User: I have a nanobody design against an HTH merR-type domain-containing protein from Cyanobacteriota.

Target: MFQVGEVSRRLGLNPQTLYFYERIKLIPSPQRTVAGYRLYTQEDIERIVFITRAKSLGLSLEEIKDILVLKDGGELTCQAVYDRLSQKIQDIQENIHKLQTLHDELLPLLEQCHRNFDHPDPTHQCIVLEKD

Starting nanobody: EVQLLESGGGEVQPGGSLRLSCAASGSISGVLSMSWYRQAPGKQREWVSTIANNGYISYAESVKGRFTISRDNAKNTLYLQMSSLRAEDTAVYYCARLGLAPGSFSSVTWYWGQGTLVTVKP

How does it sit on the target?

Model: Mostly against helices, through CDR3. Binder F105 lies against target F50, R53, A54 and L57, while binder L98, L100, S106, V108 and W110 meet target L11, R53, F50, V49 and R10, respectively. CDR1's L32 also reaches target V49, framework W47 rests on target R9, and CDR2's A52 and Y56 cover the target loop from G12 to N14. Numbering is sequential along each chain, with no antibody scheme.

Every structure and outcome here reflects a computed prediction of the interface rather than a laboratory measurement.

User: What does I28S/S33Q in CDR1 do?

Model: Predicted binding is much weaker, so the start remains the incumbent, the best design so far. Binder I28 has no consistent target contact, and S33 only grazes target R10 and L11. The variant cannot be placed with confidence. Glutamine may crowd the interface, or losing isoleucine may unsettle CDR1, but the pair does not separate these possibilities.

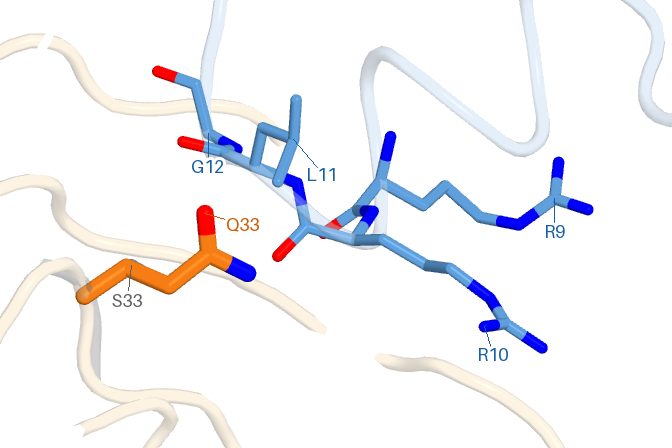
S33Q laid onto the earlier pose, with the old side chain gray, the new one orange, and target R9, R10, L11 and G12 blue. Here and below, any dashes link polar atoms that lie close in one sampled model; the description keeps to bonds found in a majority of the models.

User: And L100E in CDR3?

Model: It is predicted to destabilize the complex greatly. Leucine rests against target R53, and with glutamate no reliable pose emerges. An acid beside arginine looks attractive, but arginine also has a hydrocarbon stem. Leucine may be covering that stem, a job for which a charged group is poorly suited.

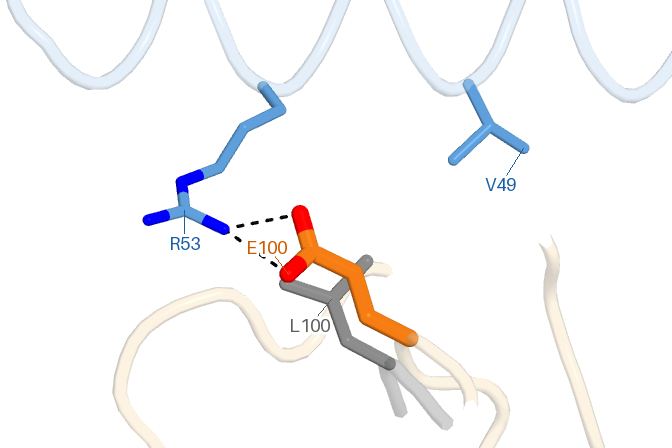
L100E with target V49 and R53.

User: What about S104M, further along that loop?

Model: The predicted effect is strongly negative. Serine merely brushes target R53, yet methionine leaves the nanobody's placement uncertain. The contacts do not explain so large a loss, though a small polar residue might help the loop keep its shape.

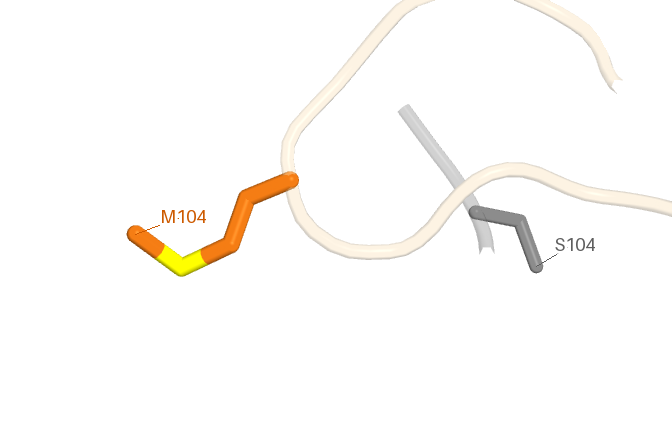
S104M laid onto the earlier pose, with no target residue near enough to draw.

User: How does L98N, early in CDR3, compare?

Model: Predicted binding is weaker, and the start is still the incumbent. Binder L98 makes a hydrophobic contact with target L11, whereas the asparagine variant has no dependable pose. A polar amide is costly to remove from water and probably makes a poor partner for that leucine.

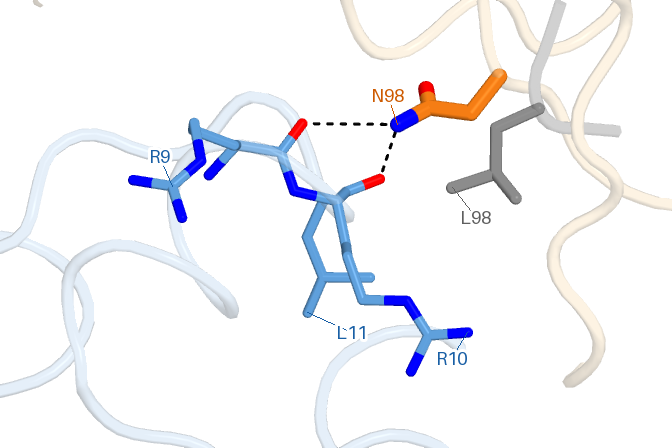
L98N beside target R9, R10 and L11.

User: What happens with S107K in CDR3?

Model: This mutation is predicted to stabilize the complex, and the variant becomes the incumbent. Serine hardly reaches target E46, but lysine lies against it, and neighbouring binder S106 gains contact with target V49. A longer, positive side chain plausibly suits this acidic spot, although no salt bridge is modelled.

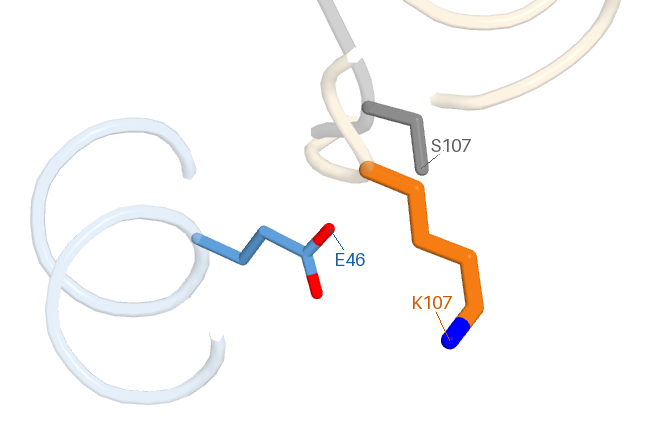
S107K with target E46.

User: With K107 in place, what does S106G do next door?

Model: It makes predicted binding far weaker. In the incumbent, S106 nestles against target V49 and F50; with glycine, the pose is unresolved. Glycine removes the side chain and frees the backbone, so lost packing or a looser CDR3 could be responsible.

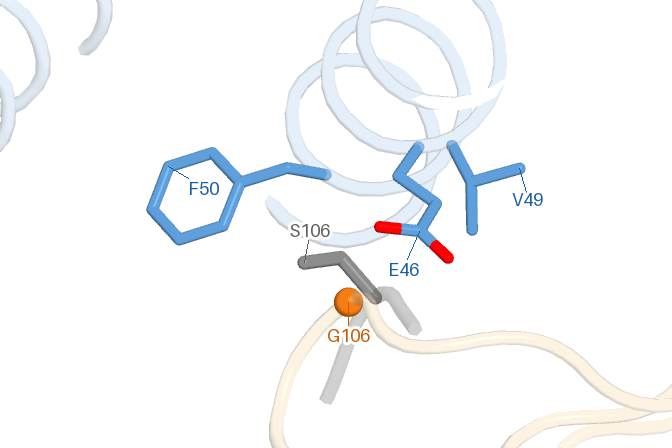
S106G near target E46, V49 and F50.

User: Back in CDR1, how does S33F fare?

Model: The predicted effect is large and negative. In the incumbent, S33 touches target R10 and hydrogen-bonds to its backbone. The phenylalanine variant finds no convincing placement. Its ring cannot supply that hydrogen bond and is probably too bulky so near the target's main chain.

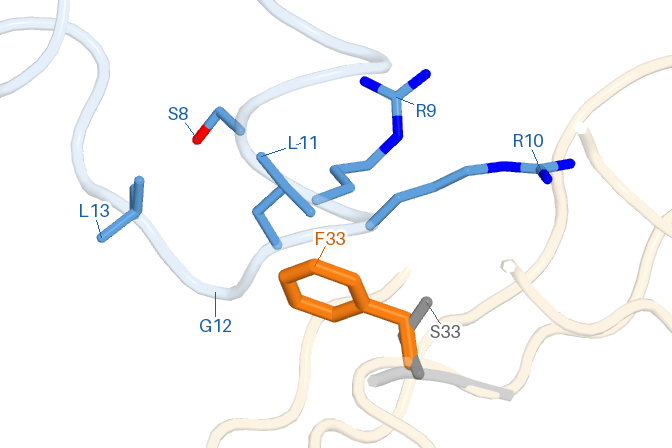
S33F laid onto the earlier pose, with target residues S8 through L13.

User: What about A101P/V108I, both in CDR3?

Model: Together they are predicted to destabilize the complex severely. Binder A101 has no lasting target contact, while V108 touches target V49 and makes a backbone hydrogen bond to target E46. No trustworthy pose remains afterwards. Proline could distort the loop, or isoleucine could crowd the helix, but neither can be blamed individually.

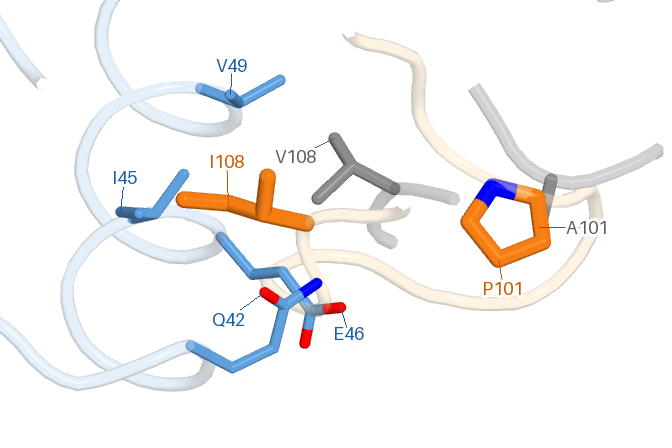
V108I from A101P/V108I, laid onto the earlier pose with target Q42, I45, E46 and V49.

User: And S104W/K107N in the same loop?

Model: Predicted binding is much weaker. The pair puts a large ring where serine skims target R53 and removes the lysine lying against target E46, leaving the arrangement uncertain. Both mutations are plausible causes, since methionine at 104 is unfavorable and lysine at 107 improves on serine.

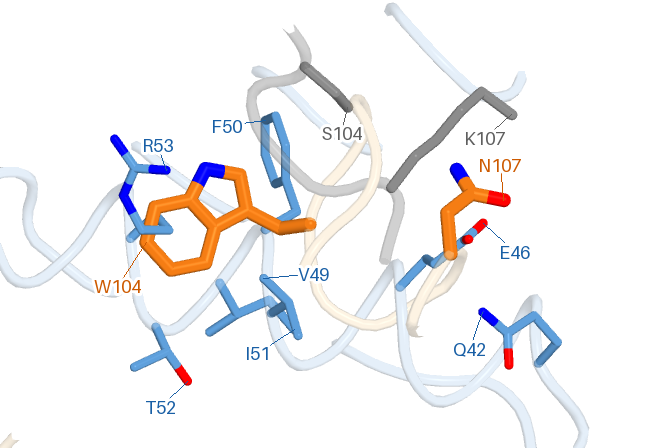
S104W/K107N laid onto the earlier pose, with target residues including E46, F50 and R53.

User: How does S106L do?

Model: Its predicted effect is strongly negative. Serine's partners, target V49 and F50, are hydrophobic, yet leucine yields no reliable pose. Taken with the glycine result, this suggests that a close fit or serine's influence on the loop matters more than added hydrophobicity.

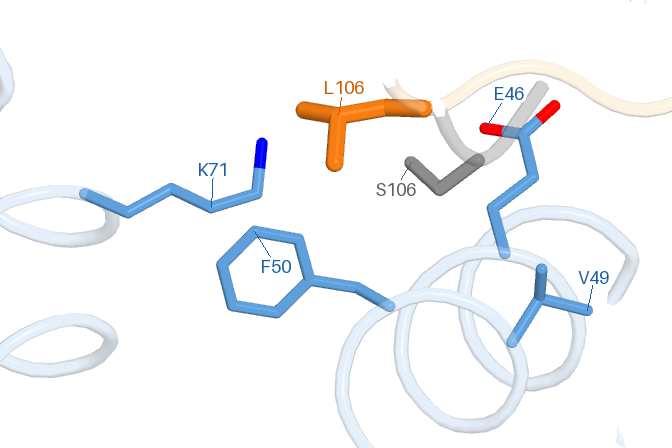
S106L with target E46, V49, F50 and K71.

User: What does F105Q, in the middle of CDR3, do?

Model: It is predicted to destabilize the complex greatly. The incumbent's F105 sits against target F50, R53 and L57, with a backbone hydrogen bond to R53. The glutamine variant cannot be positioned confidently. Glutamine could in principle keep a backbone bond, so the likelier loss is the ring's broad nonpolar surface.

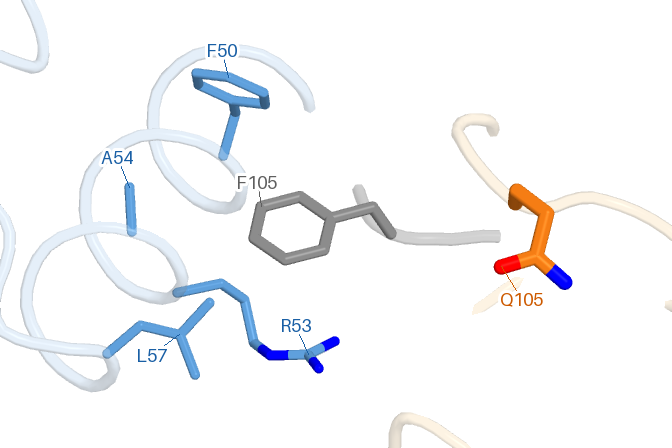
F105Q laid onto the earlier pose, with target F50, R53, A54 and L57.

User: And W110D, toward the end of CDR3?

Model: Predicted binding is stronger, so the incumbent now carries S107K/W110D. Tryptophan rests against target R10, and aspartate replaces that contact with a salt bridge to the same residue. Charge pairing seems to serve better than bulk here. The contrast with L100E suggests that an acid needs suitable geometry as well as a nearby arginine.

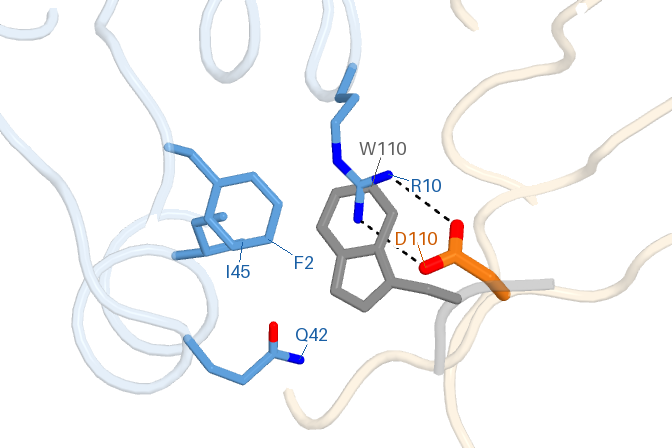
W110D with target F2, R10, Q42 and I45.

User: What does S33Q do alone on this incumbent?

Model: The predicted effect is sharply negative. Serine contacts target R10 and hydrogen-bonds to its backbone, while glutamine gives no dependable pose. The mutation is therefore harmful without I28S, at least in this background. As both glutamine and phenylalanine fare badly, the position probably needs a short side chain, and polarity alone is not enough.

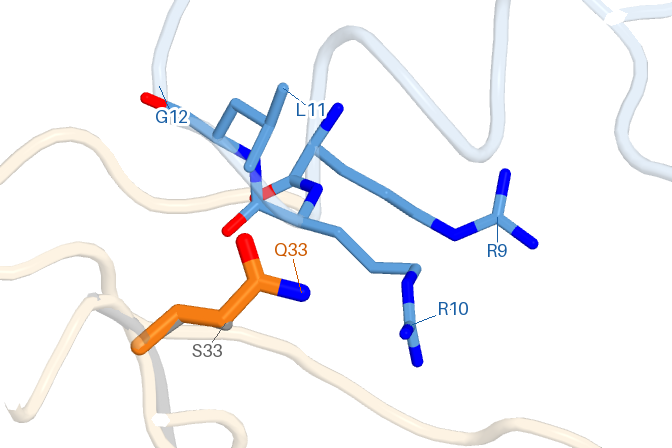
S33Q laid onto the earlier pose, with target R9 through G12.

User: What about V108A in CDR3?

Model: Predicted binding is about the same, and the incumbent keeps valine. Alanine loses the backbone hydrogen bond to target E46 and trades packing against target V49 for glancing contact with V49 and R10.

Elsewhere, binder L32 and A52 gain contacts with target T52 and G12, respectively, and binder T50 gains a hydrogen bond to the backbone of target R9. Binder S33 and Y56 lose their packing against target R10 and R9, and binder N54 loses its hydrogen bond to the backbone of target G12. These shifts may roughly cancel.

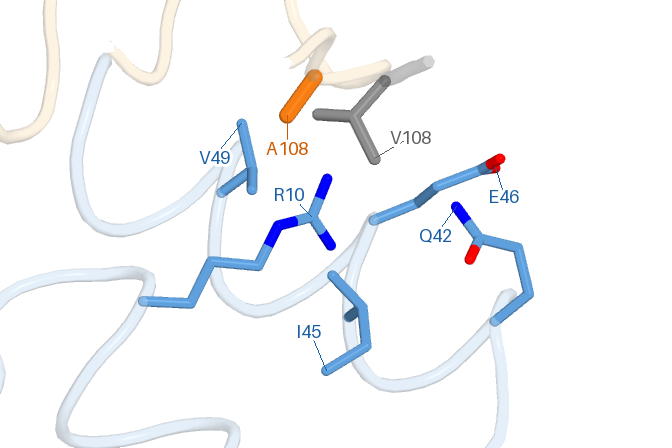
V108A with target R10, Q42, I45, E46 and V49.

User: How does L32F in CDR1 compare?

Model: The predicted effect is roughly neutral, so leucine stays. Phenylalanine keeps leucine's contact with target V49 and adds target L11, while binder Y56 loses contact with target R9. There appears to be room for a larger hydrophobic residue, but no clear benefit.

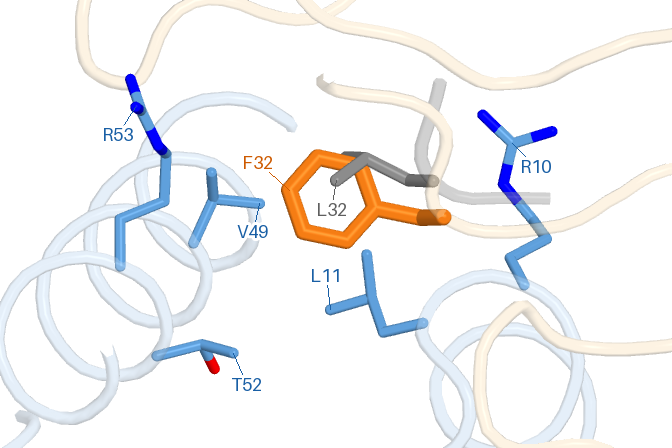
L32F with target R10, L11, V49, T52 and R53.

User: What happens with Y56R/A101S, in CDR2 and CDR3?

Model: The pair is predicted to stabilize the complex, and both mutations join the incumbent. Tyrosine touches target R9 and G12; arginine keeps only G12, while binder S58 picks up R9. Binder position 101 has no steady partner as either alanine or serine. The contacts do not clearly explain the gain, and neither mutation can take sole credit.

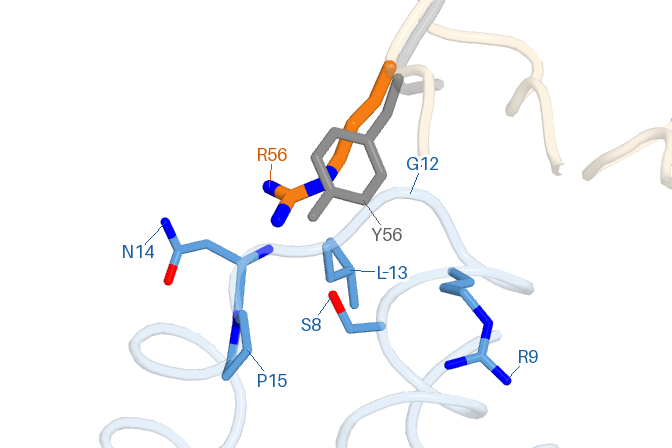
Y56R with target S8, R9 and G12 through P15.

User: And S106R on that background?

Model: Predicted binding is far weaker, so serine is retained. Its fit against target V49 and F50 gives way to an uncertain pose with long, charged arginine. Glycine, leucine and arginine all fare poorly, which suggests a snug site that needs a side chain but accepts only a small one.

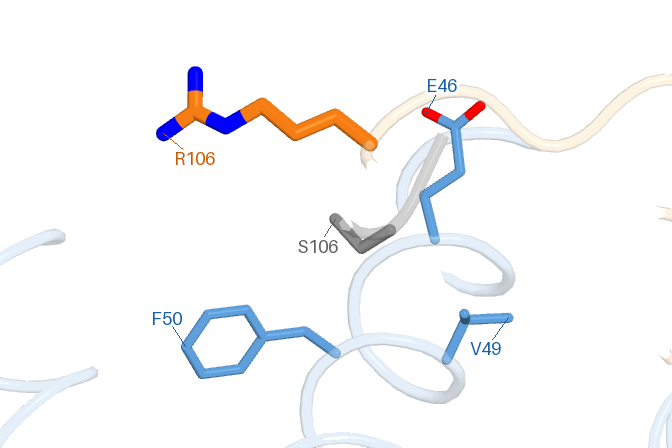
S106R laid onto the earlier pose, with target E46, V49 and F50.

User: Which design comes out best overall?

Model: The one carrying Y56R/A101S/S107K/W110D. Its predicted binding is much stronger than the start's, and its interface is modelled with moderate confidence.

Its sequence: EVQLLESGGGEVQPGGSLRLSCAASGSISGVLSMSWYRQAPGKQREWVSTIANNGRISYAESVKGRFTISRDNAKNTLYLQMSSLRAEDTAVYYCARLGLSPGSFSKVTDYWGQGTLVTVKP

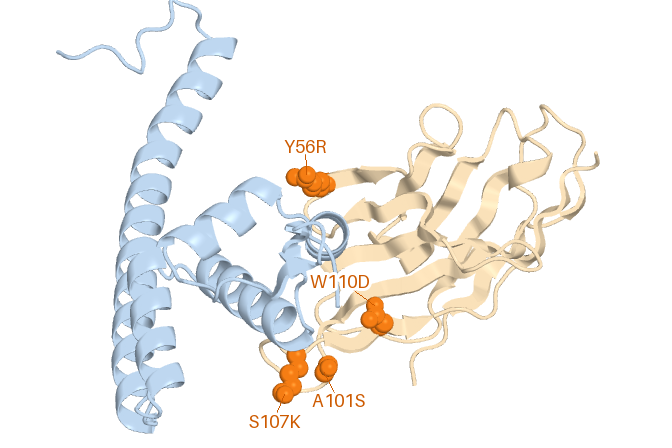
The whole final complex, with the target pale blue, the binder pale orange, and side chains that differ from the start as orange spheres.

User: What does this target want from a binder?

Model: The predictions favor nonpolar packing supported by well-placed charges. Binder F105 supplies an aromatic ring for target F50, R53 and L57. Leucines at binder 98 and 100 lie against target R10 and R53 in the final design, and leucine or phenylalanine at 32 covers target V49. The favored charges are binder K107 beside target E46 and binder D110 paired with target R10.

They also favor small serines at binder 33, by the backbone of target R10, and at 106, against target V49 and F50. Serine is preferred at 104 too, for less clear reasons. Binder R56 and S101 are supported only as a pair, while 108 accepts valine or alanine.

The changes to avoid, on these predictions, are bulk at binder 33, 104 or 106, glycine at 106, and polar or charged replacements for L98, L100 and F105.